The target is a SAM-dependent methyltransferase from Actinomycetes.

Target sequence: MLLADGNIGIGGDPVRLLGRVRDLLSPGGNVLAEVSPRGIGIIRDERRLWVDGRYSSPFAWAVVGLDAIEMVAGDAGFEVGSIRSVAGRHVASLQVA

Starting minibinder: MKVLDVFKDDPSSPADRVEQIVLLGVLVNGEVPEDHIEIVRKSYPKDYPIFEKRLDVVRKYLQ

Here is the predicted structure of the unmutated complex.
Amino acid sequence: MLLADGNIGIGGDPVRLLGRVRDLLSPGGNVLAEVSPRGIGIIRDERRLWVDGRYSSPFAWAVVGLDAIEMVAGDAGFEVGSIRSVAGRHVASLQVA
Amino acid sequence: MKVLDVFKDDPSSPADRVEQIVLLGVLVNGEVPEDHIEIVRKSYPKDYPIFEKRLDVVRKYLQ
């Protein structure tokens, strides 16, 4: 499963998101998660959809940095296998622990 | 249909990206603001019947 563009943080609880994904993965399945640069940690935020010139009501978001992904993944029952960084984007490979 | 099959690995359109965010929000929190669902219905009417089925799959899993 791919969680691009910080989608690991949708809903404001990345540990819960990953835990539910873990329960739904096929055997041998993994997660690819895009994370923010080092020094971010976890930042809680509020975002809105922007569609057809309209803002939605707000929803919770969490920004997960490189320096927090091992803790977040571990809390959800994953191990970080590798991190690939290209052109300032960082993608962590997560395997079920 | 498996629950994870409702989530696209590569959402390629504006509709796919919005729908992905709403469906993941429901997966995490059990619900989303009703206007998020209305945005899909009004802005992406051709996609909405399929999105509604996917939403029902996620909701049923969480019951």

Nothing here was measured; every structure and outcome is a computed prediction.

The first mutant, Y61D, replaced a tyrosine in the binder's third helix that rested against the target's Leu24. With this change, the binder was predicted to bind worse, so the starting design remained the current lead. Asp61 hardly reached Leu24, and a short, charged side chain was probably a poor substitute for a ring beside that leucine.

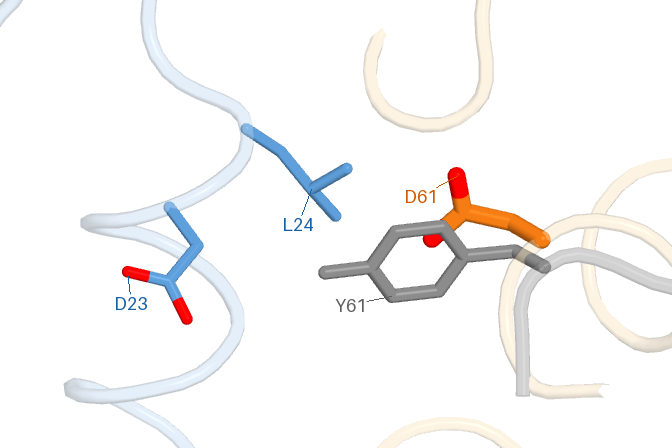
Y61D beside target Asp23 and Leu24, with the old side chain in gray, the new one in orange and target residues in blue. In every panel, a dashed line is a polar contact in that particular model; a bond that most other predictions lack is treated as absent in the text.

D9Q changed an aspartate in the binder's N-terminal loop that hydrogen-bonded to the backbone of target Leu2. It was neutral for predicted binding and was not kept. Gln9 preserved the bond and added contact with target Met1, which suggests that either polar side chain could do the job.

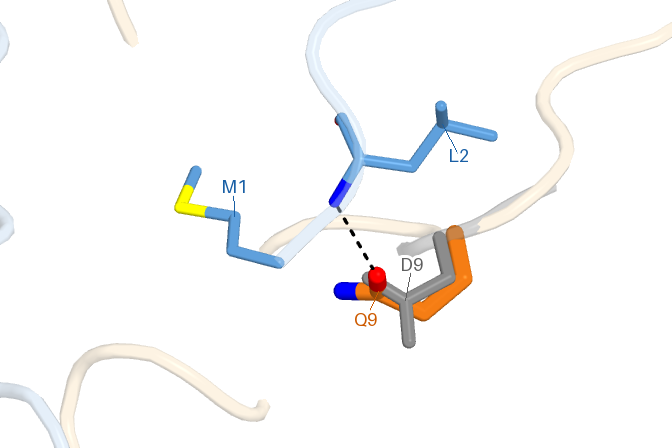
D9Q with target Met1 and Leu2.

In the same loop, F7W enlarged a ring that lay against target Met1. This mutant underperformed the current lead in the predictions. Trp7 still touched Met1, and the contacts offered no clear reason for the decline.

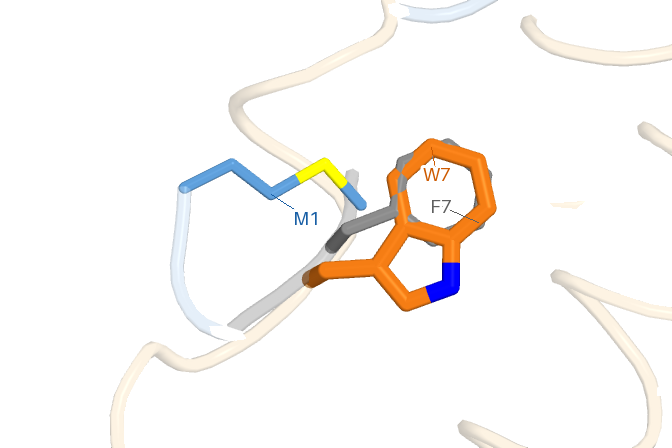
F7W next to target Met1.

G25Q added a side chain in the binder's first helix, where glycine had only grazed target Ile10. Once it was made, the binder was expected to bind better, and this mutant became the current lead. Gln25 settled against target Phe59, probably covering aromatic surface that glycine could not reach.

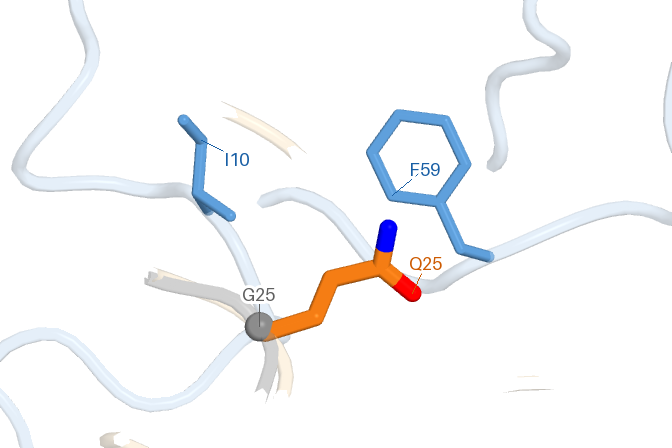
G25Q with target Ile10 and Phe59.

L24R and L27Y came together in the first helix. The binder's Leu24 had touched target Ile10, while its Leu27 lay against target Arg20 and bonded to it through the backbone. The pair was a large setback for predicted binding. The new arginine still touched Ile10, and Tyr27 extended to target Leu17 and Leu24, but binder Ile21 lost Ile10 and the N-terminal loop shed contacts. Charge beside a nonpolar residue, the ring's bulk or both may have been responsible.

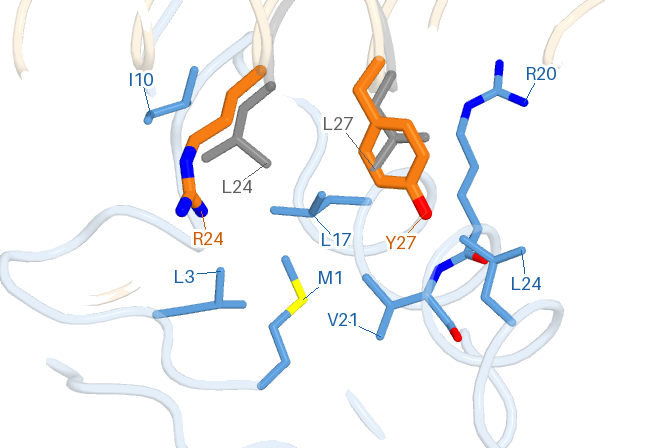
L24R and L27Y among target residues including Ile10, Leu17, Arg20 and Leu24.

K8R altered a binder loop lysine that had no lasting contact with the target. In computed binding, it fell behind the current lead. Arg8 found no steady partner either, while binder Leu4 lost target Met1 and binder Val28 lost its backbone bond to target Arg20. The effect may therefore have been indirect.

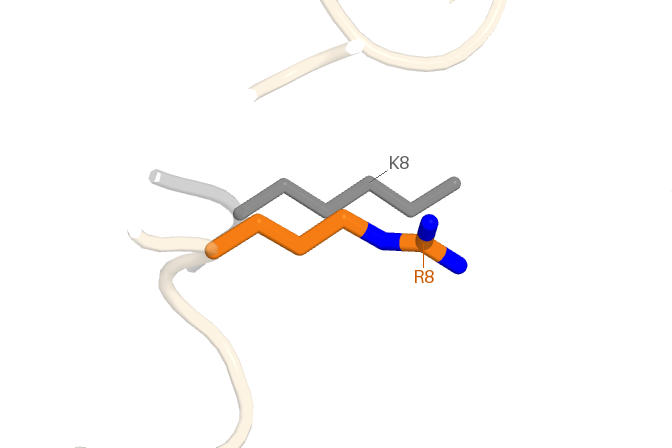
K8R, with no target residue near enough to draw.

H36T replaced a histidine in the binder's second helix that nestled against target Leu49 and Phe59 and hydrogen-bonded to Ser56 and the Ser57 backbone. With threonine there, the binder was predicted to bind less well. Thr36 merely brushed Leu49 and Ser56, apparently too short to reproduce the ring's combination of packing and hydrogen bonding.

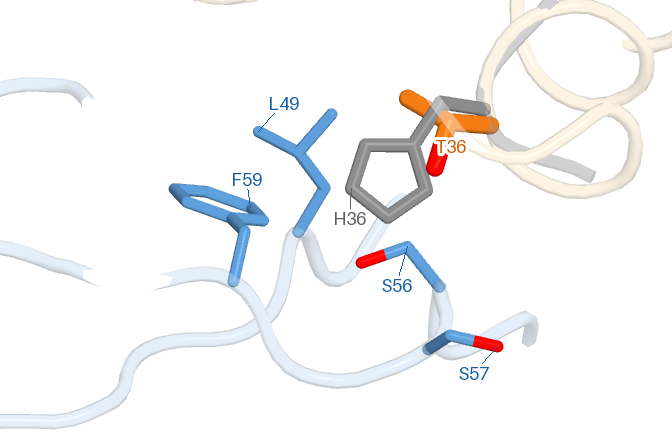
H36T with target Leu49, Ser56, Ser57 and Phe59.

V22I lengthened a first-helix valine at the edge of target Leu49's reach. Introduced into this binder, it made little difference to modelled binding and was left behind. Ile22 did pack against Leu49, but the extra contact seemed to be worth little.

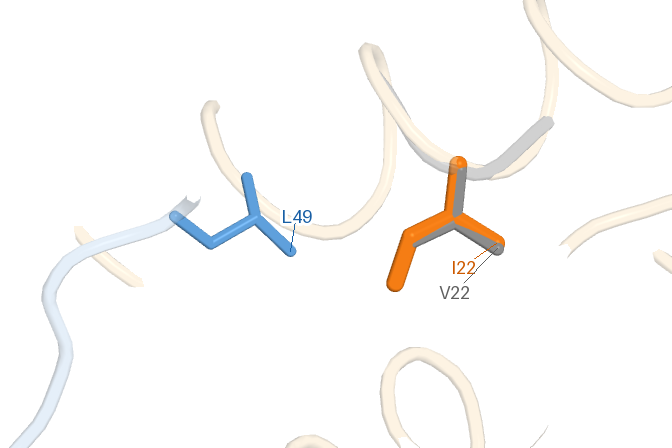
V22I beside target Leu49.

L27I swapped the first-helix leucine resting on target Arg20 for its isomer. The predictions placed it far below the current lead. Ile27 kept the backbone bond to Arg20 but lost the packing. Binder Val28 also lost its bond to that arginine, Leu62 its contact with it, and Asn29 its bond to target Gly11. Branching closer to the backbone may have disturbed the fit of this whole patch.

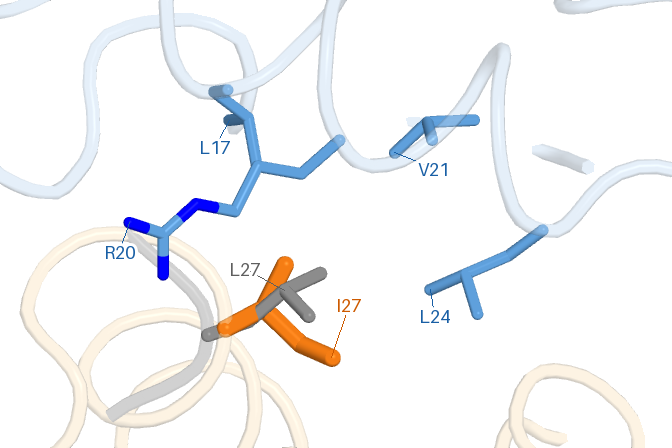
L27I with target Leu17, Arg20, Val21 and Leu24.

V3P and L4K changed neighbors in the binder's N-terminal loop. Both old residues had touched target Leu24, and Leu4 also reached target Met1 and Leu25. With both changes made, the binder was predicted to bind better, and it became the current lead. The new side chains only skimmed the target, but binder Asp9 formed a backbone-to-backbone hydrogen bond with target Leu2, Pro11 packed against that leucine, and Gln20 bonded to its backbone. The loop may have found a better seat, though neither change could be credited alone.

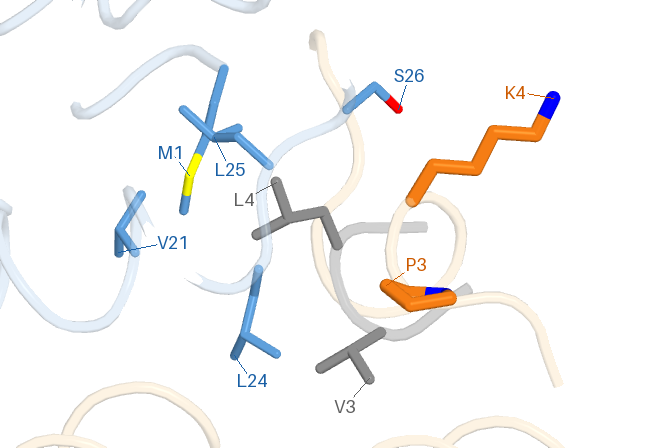
V3P and L4K near target residues including Met1, Leu24, Leu25 and Ser26.

D35N removed the charge from a second-helix aspartate that hydrogen-bonded to the side chain and backbone of target Ser57. It set predicted binding back. Asn35 kept those bonds, although binder Pro11 and Gln20 lost their hold on target Leu2. A carboxylate may have been the stronger acceptor for Ser57, but the local contacts did not settle the matter.

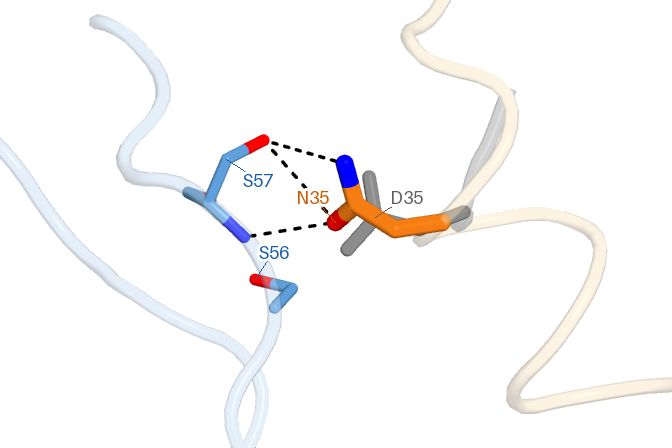
D35N with target Ser56 and Ser57.

I21L and Y61F were tried together. The binder's first-helix Ile21 had sat against target Ile10, Leu49 and Phe59, while its Tyr61 now touched target Arg20, Asp23 and Leu24 and hydrogen-bonded to Asp23. The mutant trailed the current lead by a wide predicted margin. Leu21 traded Phe59 for target Trp61, and the binder's Phe61 lost both the Arg20 contact and the Asp23 bond. Several contacts with target Leu2 also vanished. Either the altered branching or the missing hydroxyl could have mattered.

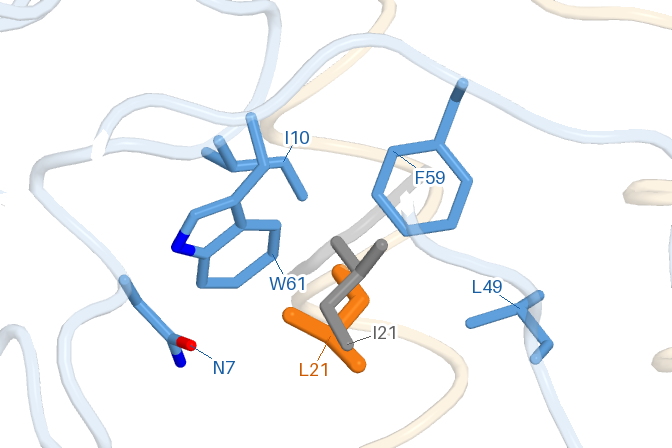
I21L among target Asn7, Ile10, Leu49, Phe59 and Trp61.

P3I replaced the loop proline that had only faint contact with target Leu24. With isoleucine in place, the binder was expected to bind better, and this mutant became the current lead. Binder Ile3 and Lys4 both packed against Leu24. Better coverage of that nonpolar side chain probably outweighed the contacts that binder Pro11 and Gln20 gave up.

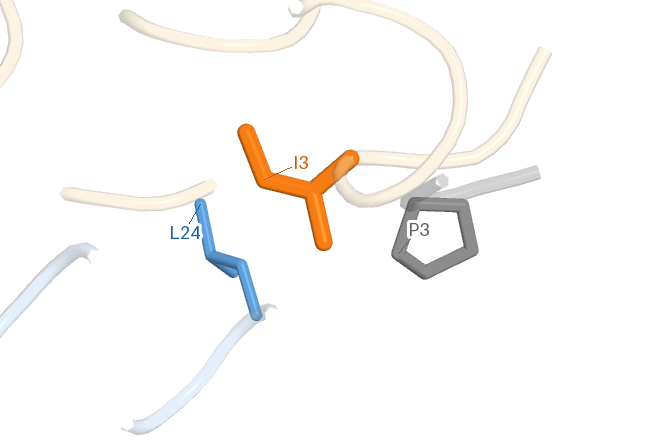
P3I beside target Leu24.

D10F and Y61V replaced a loop aspartate that grazed target Leu2 and the tyrosine on target Leu24. Together they dealt predicted binding a heavy blow. Phe10 packed against Leu2 and Val61 still met Leu24, but binder Lys4 and Phe7 lost Leu24, and Asp9 lost its backbone pairing with Leu2. Either change might have unseated the loop.

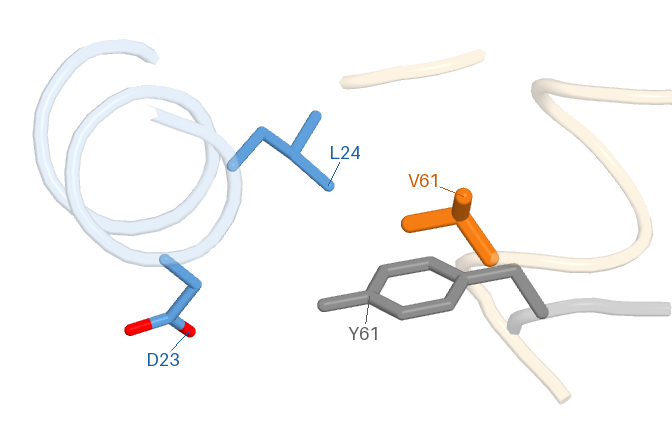
Y61V with target Asp23 and Leu24.

Y61L changed only that third-helix tyrosine on target Leu24. Its computed binding fell short of the current lead's. Leu61 kept the contact, yet the same Lys4, Phe7 and Asp9 interactions disappeared as others formed. The tyrosine may have helped position the loop in a way that a smaller nonpolar side chain could not.

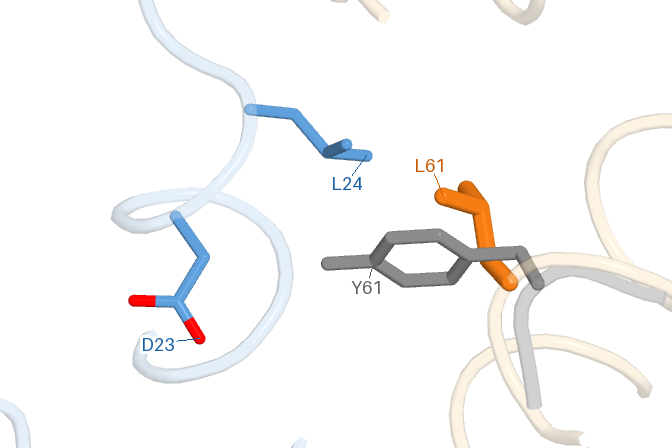
Y61L with target Asp23 and Leu24.

S43Y replaced a second-helix serine that hydrogen-bonded to target Asp52. With this change, the binder was predicted to bind about equally well, and the current lead stood. Tyr43 lay against target Val51 and Asp52, so new packing seemingly offset the lost bond.

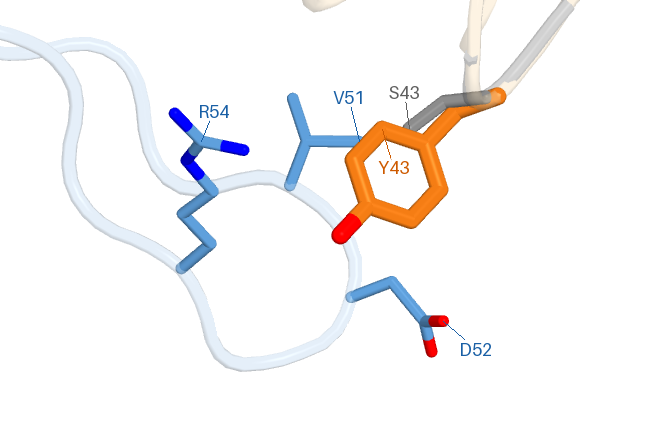
S43Y near target Val51, Asp52 and Arg54.

Q25E and I39A changed the glutamine on target Phe59 and a second-helix isoleucine on target Val51 and Ser56. Introduced together, they were a setback for modelled binding. Glu25 kept Phe59 and added target Ile10, while Ala39 retained only Val51. Binder His36 stopped packing against Ser56, and Ser43 lost its bond to target Asp52. The smaller alanine may have loosened the second helix's fit, but the new charge could also have contributed.

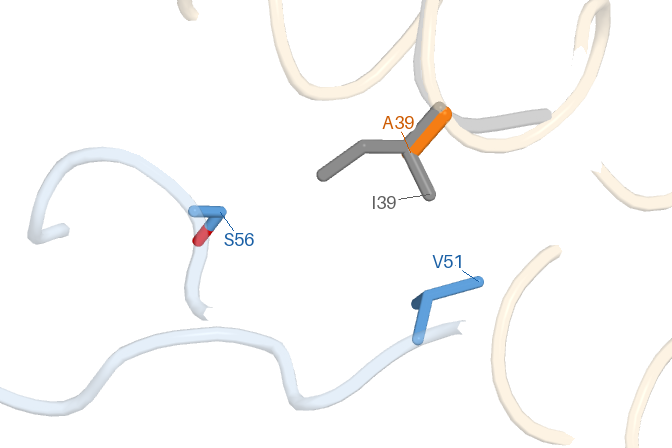
I39A with target Val51 and Ser56.

The best design overall was the P3I mutant, which carried V3I, L4K and G25Q relative to the start. It was predicted to bind far better than the starting binder, with a confidently modelled interface.

Final sequence: MKIKDVFKDDPSSPADRVEQIVLLQVLVNGEVPEDHIEIVRKSYPKDYPIFEKRLDVVRKYLQ

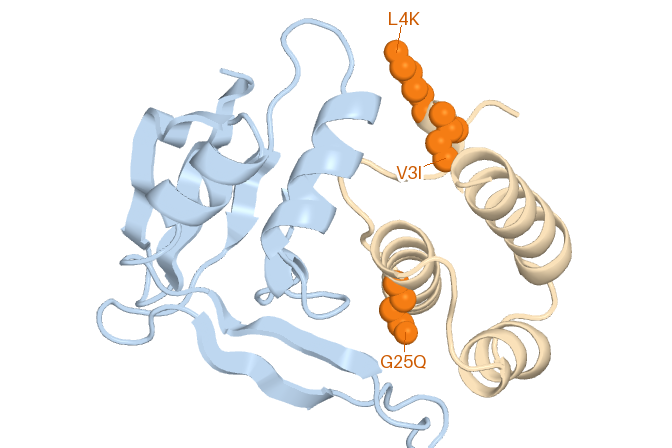
The final complex, with the target in pale blue, the binder in pale orange and the side chains that differ from the start as orange spheres.

For this target, the predictions favor closely fitted nonpolar contacts supported by hydrogen bonds. In the binder's first helix, that means Ile21 against target Ile10, Leu49 and Phe59, a leucine at position 24 on Ile10, and glutamine over glycine at 25 to reach Phe59. Binder Leu27 and Val28 hold target Arg20, with Asn29 bonding to target Gly11. In the second helix, the favored residues are Asp35 and His36 for bonding to the target's Ser56 and Ser57 stretch, with Ile39 packed alongside. Target Leu24 is best covered by isoleucine rather than proline at binder position 3, phenylalanine at 7 and tyrosine at 61, while the backbone at 9 pairs with target Leu2.

The predictions argue against isoleucine at 27, threonine at 36, asparagine at 35, tryptophan at 7, arginine at 8 and smaller residues at 61. L24R, L27Y, I21L, Y61F, D10F, Y61V, Q25E and I39A lost only in pairs, so their individual costs remain uncertain. Extra side-chain contact at 9, 22 or 43 brought no predicted gain.